Scientist: This site on a DinB family protein from Cytophagaceae mixes aromatic rings, histidines and charged loops. How does a minibinder cover the greasy parts while satisfying the polar ones?

The target is MSLLKELIALYDRDLKALRNEIESYPDDASVWKKAEGINNPGGNVFLHLMGNLNTFFGAVYANTGYVRDRPLEFSASGISRAKLLAMLDEIHPIVLQVLRDFPAEKLGEIYPIKIFDEEKTVSYIFIHLETHLAYHLGQMNYHRRILS

The starting binder is SYKNLSESERQLAKFLKEKYGKDLTEEQIKELYSIFKFPPNMTFEEVKEKIKKLIGEGYLKEFIEFFFEDGMYYI

The predicted pose of the binder on its target:
């Protein structure tokens, strides 16, 4: 059994589910609609996921040159679903390729950038980022479902 | 308007004005914005102290929840 093979399957599944969530909003405006009891509309959660994946896979391992603007992830609005899907179409294959190319013997090494107050292994971060994706996917699903 | 701020910095300034009624200077906005620097150059405790200094302890929890979900500011 390979951790990387399982992660490839889970990331692919959940990025496809993320695509489906964006496609399932009834219109572009609903993606940004504020809902009572929810801090961030689904569009902002989506931008957060794009910033996260473009940083921790794209910039760190795929040398994309991505420069994250985290405050903008939570303050932007008005981006069409088509443009959001284009962002996803760009990063989805990058995430999978990084995982496919990753040397299994390096999974126990410390992740190259300290992003918690404690050092973490690459394997921990890859698992965490999948759980983070799934967590936010659930938030988006419920944001979409409670809108009417 | 904040002539020397980036669009992202202006959005932070707008958020602070609309949400908390805070009118920070350009220098204060840039200082607060630095908590989002990647790669990170401060601990989460240092981030919290900077927020408290610039916008007040009474806003700390809400600001963290809005921008730093679950207390992990780089995720």
């Amino acid at each position: 059994m390979s951790l990387l093979k399982e992660l490839i399957a889970l990331y692919d599944r959940d990025l496809k589910a993320l695509r489906n969530e964006i496609e399932s909003y009834p219109d572009d405006a609903s993606v940004w609609k504020k809902a009572e009891g929810i801090n961030n509309p689904g569009g902002n959660v989506f931008l957060h996921l794009m910033g996260n994946l473009n940083t921790f896979f794209g910039a760190v391992y795929a040398n994309t040159g991505y420069v994250r603007d985290r405050p903008l992830e939570f303050s932007a609005s008005g981006i069409s679903r088509a443009k959001l899907l284009a962002m996803l179409d760009e990063i989805h294959p990058i995430v999978l390729q990084v995982l496919r190319d990753f040397p299994a013997e390096k999974l126990g090494e410390i992740y190259p950038i300290k992003i918690f107050d404690e050092e973490k292994t690459v394997s921990y971060i890859f698992i965490h980022l999948e759980t983070h994706l799934a967590y936010h996917l659930g938030q988006m699903n419920y944001h979409r479902r409670i809108l009417s | 308007s904040y002539k020397n701020l980036s669009e992202s910095e202006r959005q932070l300034a707008k958020f602070l004005k609309e949400k908390y009624g805070k009118d920070l200077t350009e220098e204060q906005i840039k200082e607060l914005y630095s908590i989002f620097k990647f790669p990170p150059n401060m601990t989460f405790e240092e981030v919290k102290e900077k927020i408290k200094k610039l916008i007040g302890e009474g806003y700390l929890k809400e600001f963290i929840e809005f921008f730093f979900e679950d207390g992990m500011y780089y995720i």

Colleague: Substitutions can probe that. All structures and outcomes here are predicted, not measured.

Scientist: What does p.Phe36Asn/p.Phe67Gly do to the binder?

Colleague: It gives a predicted loss, with no reliable placement. Both phenylalanines originally rest against target Pro71, and Phe67 also meets target Phe74, so losing nonpolar cover probably hurts.

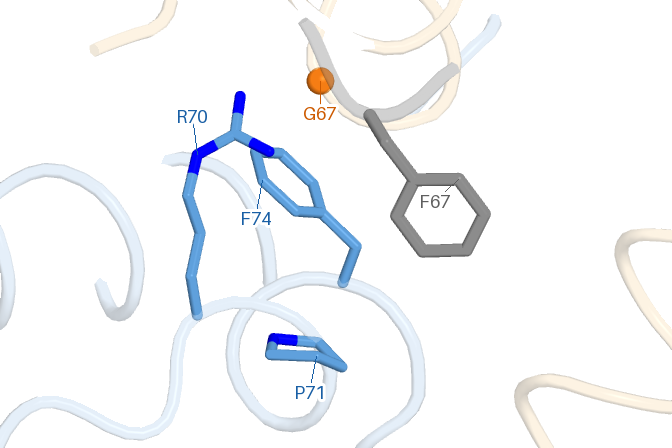
Binder p.Phe67Gly by target Arg70, Pro71 and Phe74, with the old side chain gray, the new orange and the target blue. Throughout, dashed lines are the polar contacts of just the one model drawn; a bond that most other predictions lack is treated as absent in the text.

Scientist: And p.Met72Lys/p.Tyr73Phe, in the binder's tail?

Colleague: The modelled interface improves, making this the current lead. Tyr73 only grazed target Asp117, whereas Phe73 nestles against target Ile115, Ile125 and His128. Shedding the hydroxyl may ease burial, though Lys72, without lasting contacts, could also contribute.

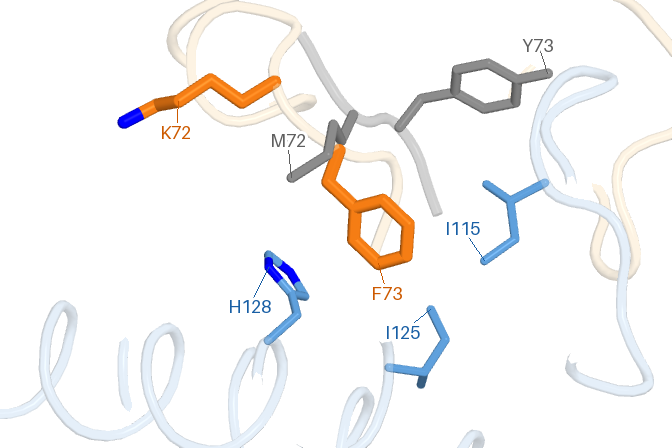
Overlaid binders showing p.Met72Lys/p.Tyr73Phe near target Ile115, Ile125 and His128.

Scientist: What about p.Phe15Leu/p.Phe36Val?

Colleague: Predicted affinity increases, and both are kept. Leu15, in helix 1, reaches target Phe74 and Ser75, where phenylalanine made no stable contact. Val36, in helix 2, retains target Pro71, adds Phe74 and forms a backbone hydrogen bond to Arg70. Smaller hydrophobes may seat more closely.

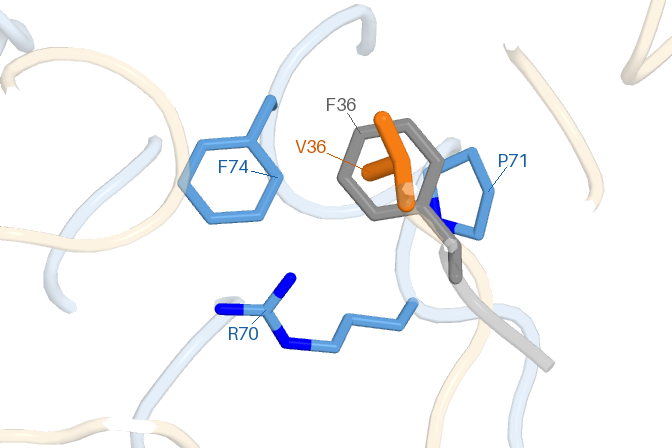
Overlaid binders showing p.Phe36Val near target Arg70, Pro71 and Phe74.

Scientist: Then p.Phe67Glu/p.Glu69His?

Colleague: The predicted loss is large, and the pose becomes uncertain. In the current lead, Phe67 in helix 4 covers target Phe74, while Glu69 lies against target Tyr135 and His136. A carboxylate would replace that ring poorly, but either substitution could be responsible.

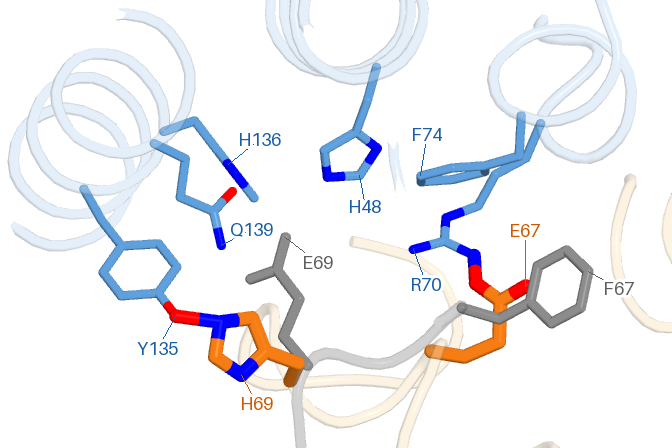
Binder p.Phe67Glu/p.Glu69His near target His48, Arg70, Phe74, Tyr135, His136 and Gln139.

Scientist: How does p.Val36Phe/p.Phe67Lys fare?

Colleague: It is predicted to bind far worse, without a dependable pose. Both original residues touch target Phe74. Earlier leads tolerated Phe36, so suspicion falls on Lys67, which brings positive charge near target Arg70.

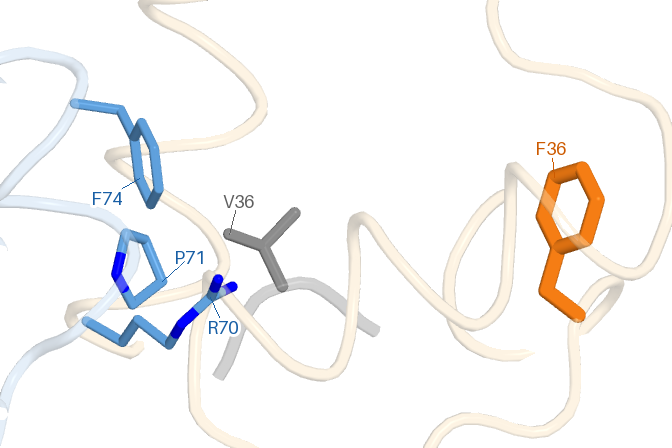
Binder p.Val36Phe laid onto the earlier pose, near target Arg70, Pro71 and Phe74.

Scientist: And p.Ser8Val/p.Thr43Asp?

Colleague: The modelled interface deteriorates sharply, leaving no trustworthy pose. Valine cannot reproduce Ser8's hydrogen bond to target Asp69, and an acid replacing Thr43 might repel nearby target Asp117.

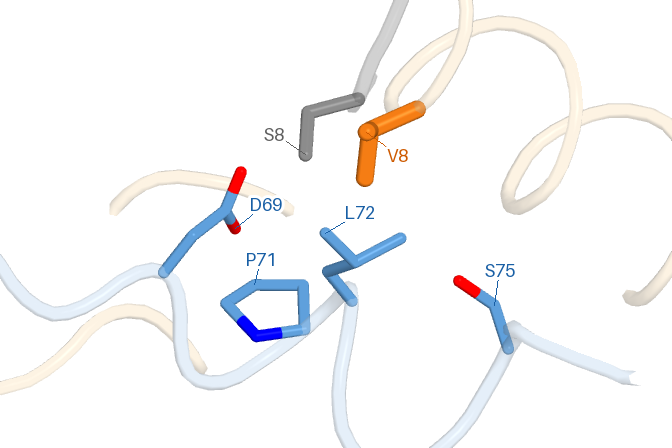
Binder p.Ser8Val near target Asp69, Pro71, Leu72 and Ser75.

Scientist: What follows from p.Phe66Ser/p.Ile75Thr?

Colleague: Predicted affinity decreases greatly. Ser66 keeps the backbone bond to target Asn40 but loses packing against Asn39, Asn40 and Phe74. Terminal Thr75 hydrogen-bonds to target His128 and His132, abandoning isoleucine's contacts with Phe56 and Ile115. The new polar bonds apparently cannot repay the lost packing.

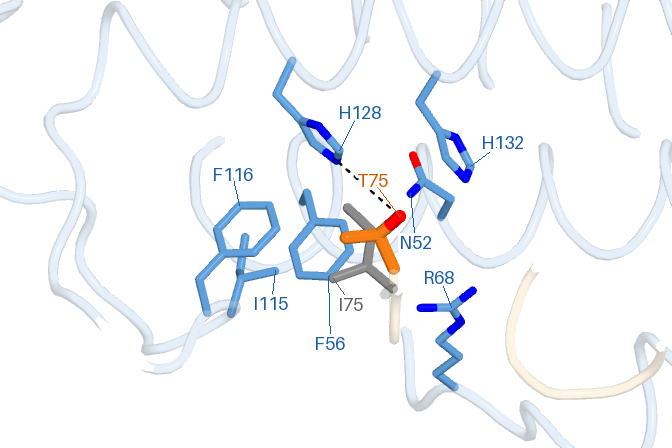
Binder p.Ile75Thr near target Asn52, Phe56, Arg68, Ile115, Phe116, His128 and His132.

Scientist: What about p.Lys37Asn/p.Phe66Leu?

Colleague: A predicted gain, so this becomes the current lead. Asn37 stays against target Pro71, as lysine did, and adds a hydrogen bond to the Arg70 backbone. Leu66 keeps target Asn39 and the Asn40 backbone bond, but leaves Phe74. The added bond plausibly helps.

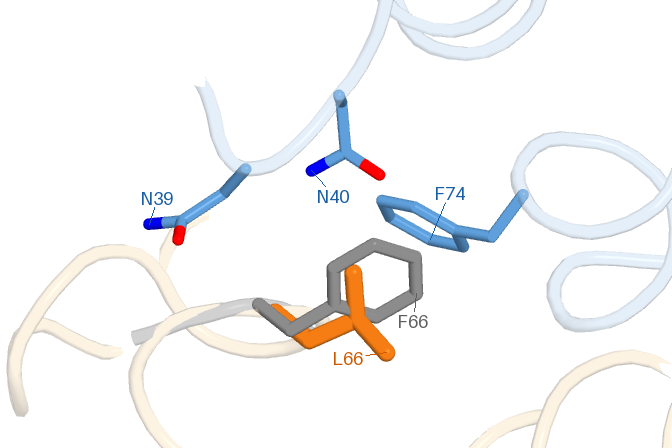
Binder p.Phe66Leu near target Asn39, Asn40 and Phe74.

Scientist: And p.Val36Lys/p.Tyr74Met?

Colleague: This design is predicted to bind much worse and cannot be placed with confidence. Val36 and Tyr74 both had backbone bonds to target Arg70. Lysine may suit valine's nonpolar seat on target Pro71 badly, though methionine's share is unresolved.

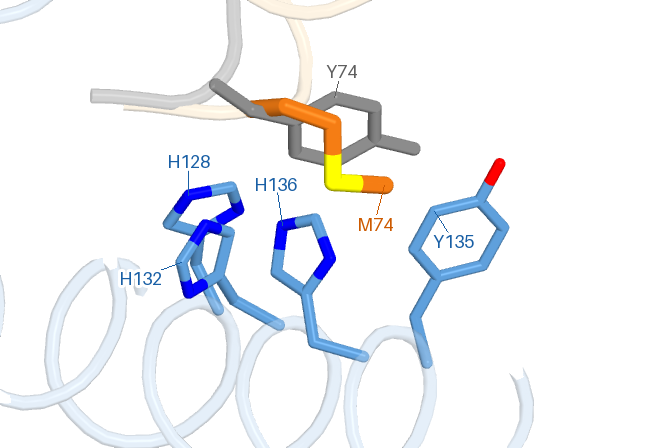
Binder p.Tyr74Met near target His128, His132, Tyr135 and His136.

Scientist: How about p.Thr43Tyr/p.Glu65Tyr/p.Glu69Asn?

Colleague: The modelled interface deteriorates. The tyrosines add packing, Tyr43 against target Lys114 and Tyr65 against target Asn39. However, Asn69 holds only target Tyr135, losing glutamate's Gln139 hydrogen bond and His136 contact. An acid may suit these polar neighbours better.

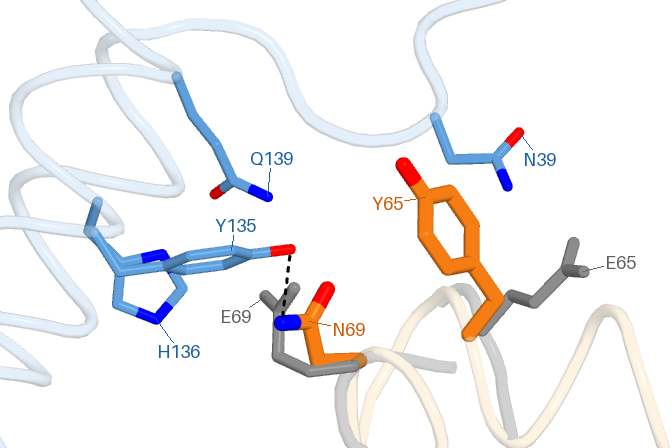
Binder p.Glu65Tyr/p.Glu69Asn near target Asn39, Tyr135, His136 and Gln139.

Scientist: And p.Glu69Asp/p.Tyr74Val?

Colleague: Predicted binding is essentially unchanged, so the current lead stays. Binder Asp69 preserves the hydrogen bonds to target Tyr135 and Gln139, consistent with a preference for acid. Val74 loses the backbone bond to target Arg70, perhaps offset by new packing elsewhere on target Phe56 and Phe116.

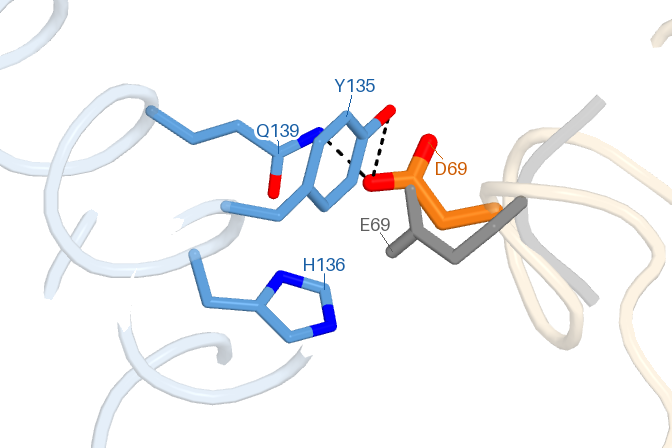
Binder p.Glu69Asp near target Tyr135, His136 and Gln139.

Scientist: What does p.Pro40Glu/p.Leu66Phe do?

Colleague: The prediction hardly moves, and neither is kept. Pro40 only brushed target Lys114, and Glu40 finds no steady partner. Phe66 regains packing against target Asn40 and Phe74, suggesting that either hydrophobe serves there.

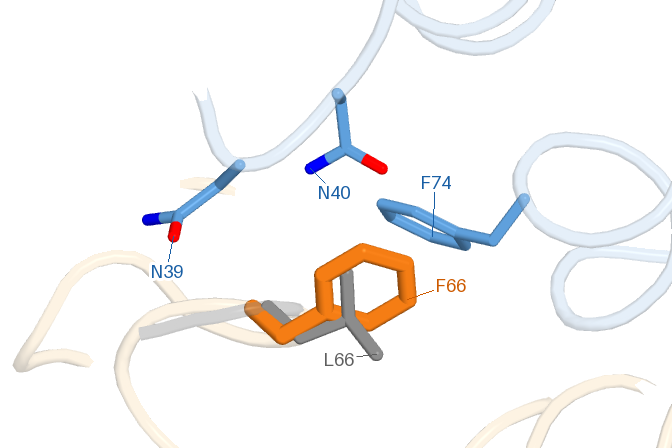
Binder p.Leu66Phe near target Asn39, Asn40 and Phe74.

Scientist: Then p.Gln11Leu/p.Thr43Ser/p.Phe44Lys?

Colleague: Predicted affinity increases, and all three carry forward. Leu11, like glutamine, merely skims target Leu72 and Ser75, while Ser43 eases away from target Asp117. Lys44, in helix 3, packs against that acid in place of a backbone bond. Elsewhere, binder Glu69 gains a salt bridge to target Arg70. Complementary charges may explain the gain.

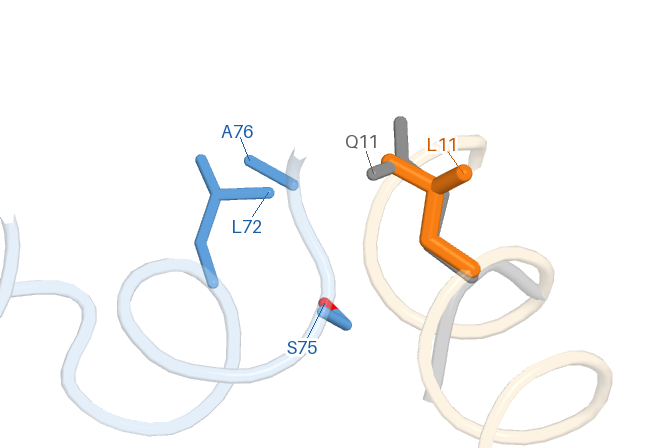
Binder p.Gln11Leu near target Leu72, Ser75 and Ala76.

Scientist: And p.Leu12His/p.Glu65Gly?

Colleague: A large predicted loss, with no convincing pose. Leu12 scarcely meets target Ser75, and Glu65 scarcely meets target Asn39, so contacts don't explain it. Glycine might destabilize helix 4.

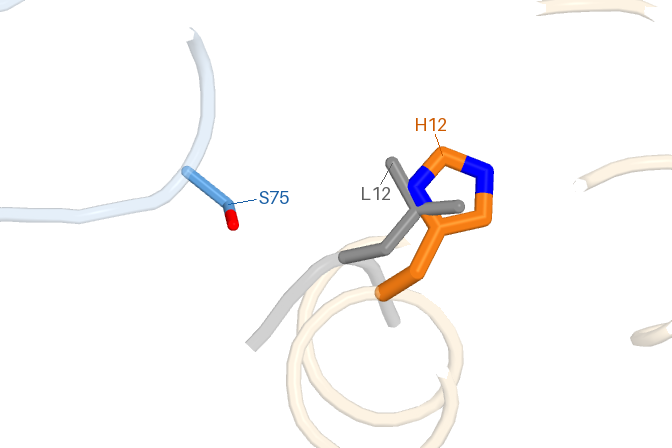
Binder p.Leu12His near target Ser75.

Scientist: What about p.Asn37Asp/p.Glu65Ser?

Colleague: The modelled interface deteriorates severely. Asp37 still touches target Pro71, but loses the bond to the Arg70 backbone and sits near negatively charged target Asp69. Ser65 gains a backbone bond to target Asn39. Trading a hydrogen-bond donor for repulsion is the likelier cause.

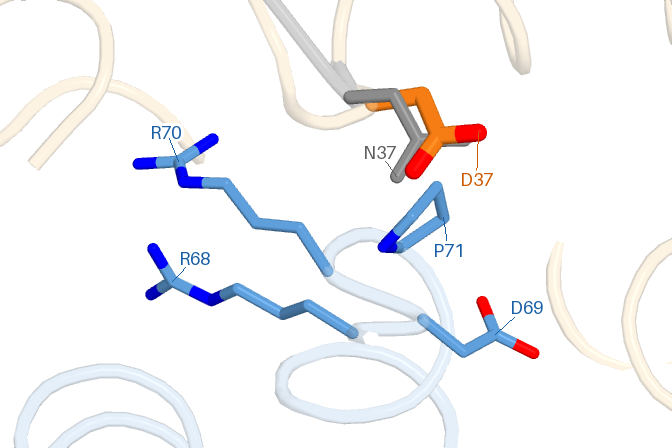
Binder p.Asn37Asp near target Arg68, Asp69, Arg70 and Pro71.

Scientist: And p.Pro39Ala/p.Pro40Glu?

Colleague: This is predicted to bind better and becomes the current lead. Both prolines were largely disengaged. Ala39 just grazes target Phe116, but Glu40 forms salt bridges to target Arg68 and Arg70, packs against Phe56, Ile115 and Phe116, and bonds backbone to backbone with Phe116. Glu40 achieved little beside Pro39 earlier, so removing both prolines may free the backbone, although other positions also differ.

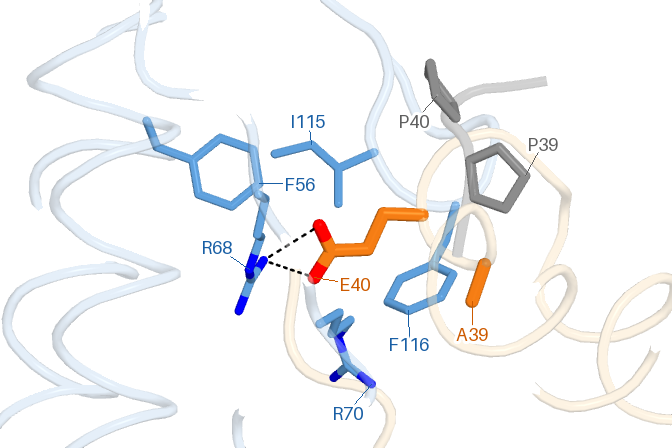
Overlaid binders showing p.Pro39Ala/p.Pro40Glu near target Phe56, Arg68, Arg70, Ile115 and Phe116.

Scientist: Which design is best overall?

Colleague: That last one, with a confident pose and predicted binding far better than at the start.

Its sequence is SYKNLSESERLLAKLLKEKYGKDLTEEQIKELYSIVNFAENMSKEEVKEKIKKLIGEGYLKEFIELFFEDGKFYI

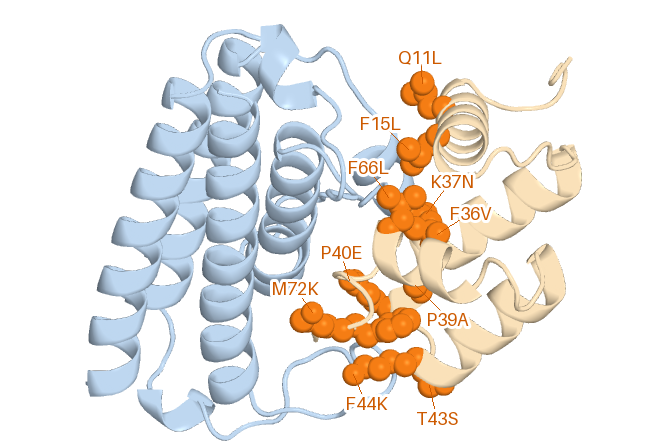
The final complex, with the target pale blue, the binder pale orange and substituted side chains as orange spheres.

Scientist: So what does this target want?

Colleague: The predictions favor nonpolar cover over target Pro71 and Phe74, from binder Leu15, Val36 and Phe67, with leucine or phenylalanine at 66 against target Asn39. Binder Phe73 and Ile75 supply hydrophobic contact around target Ile115 and Phe116.

They also favor matched polar groups: binder Asn37 bonding to the target Arg70 backbone, Glu40 with Ala39 by the target's arginines, an acid at binder 69 among its histidines, and Lys44 beside target Glu118. They argue against an acid at binder 37, charge at 36 or 67, and small polar residues at 66 and 75. Since substitutions always came together, each individual preference remains an inference.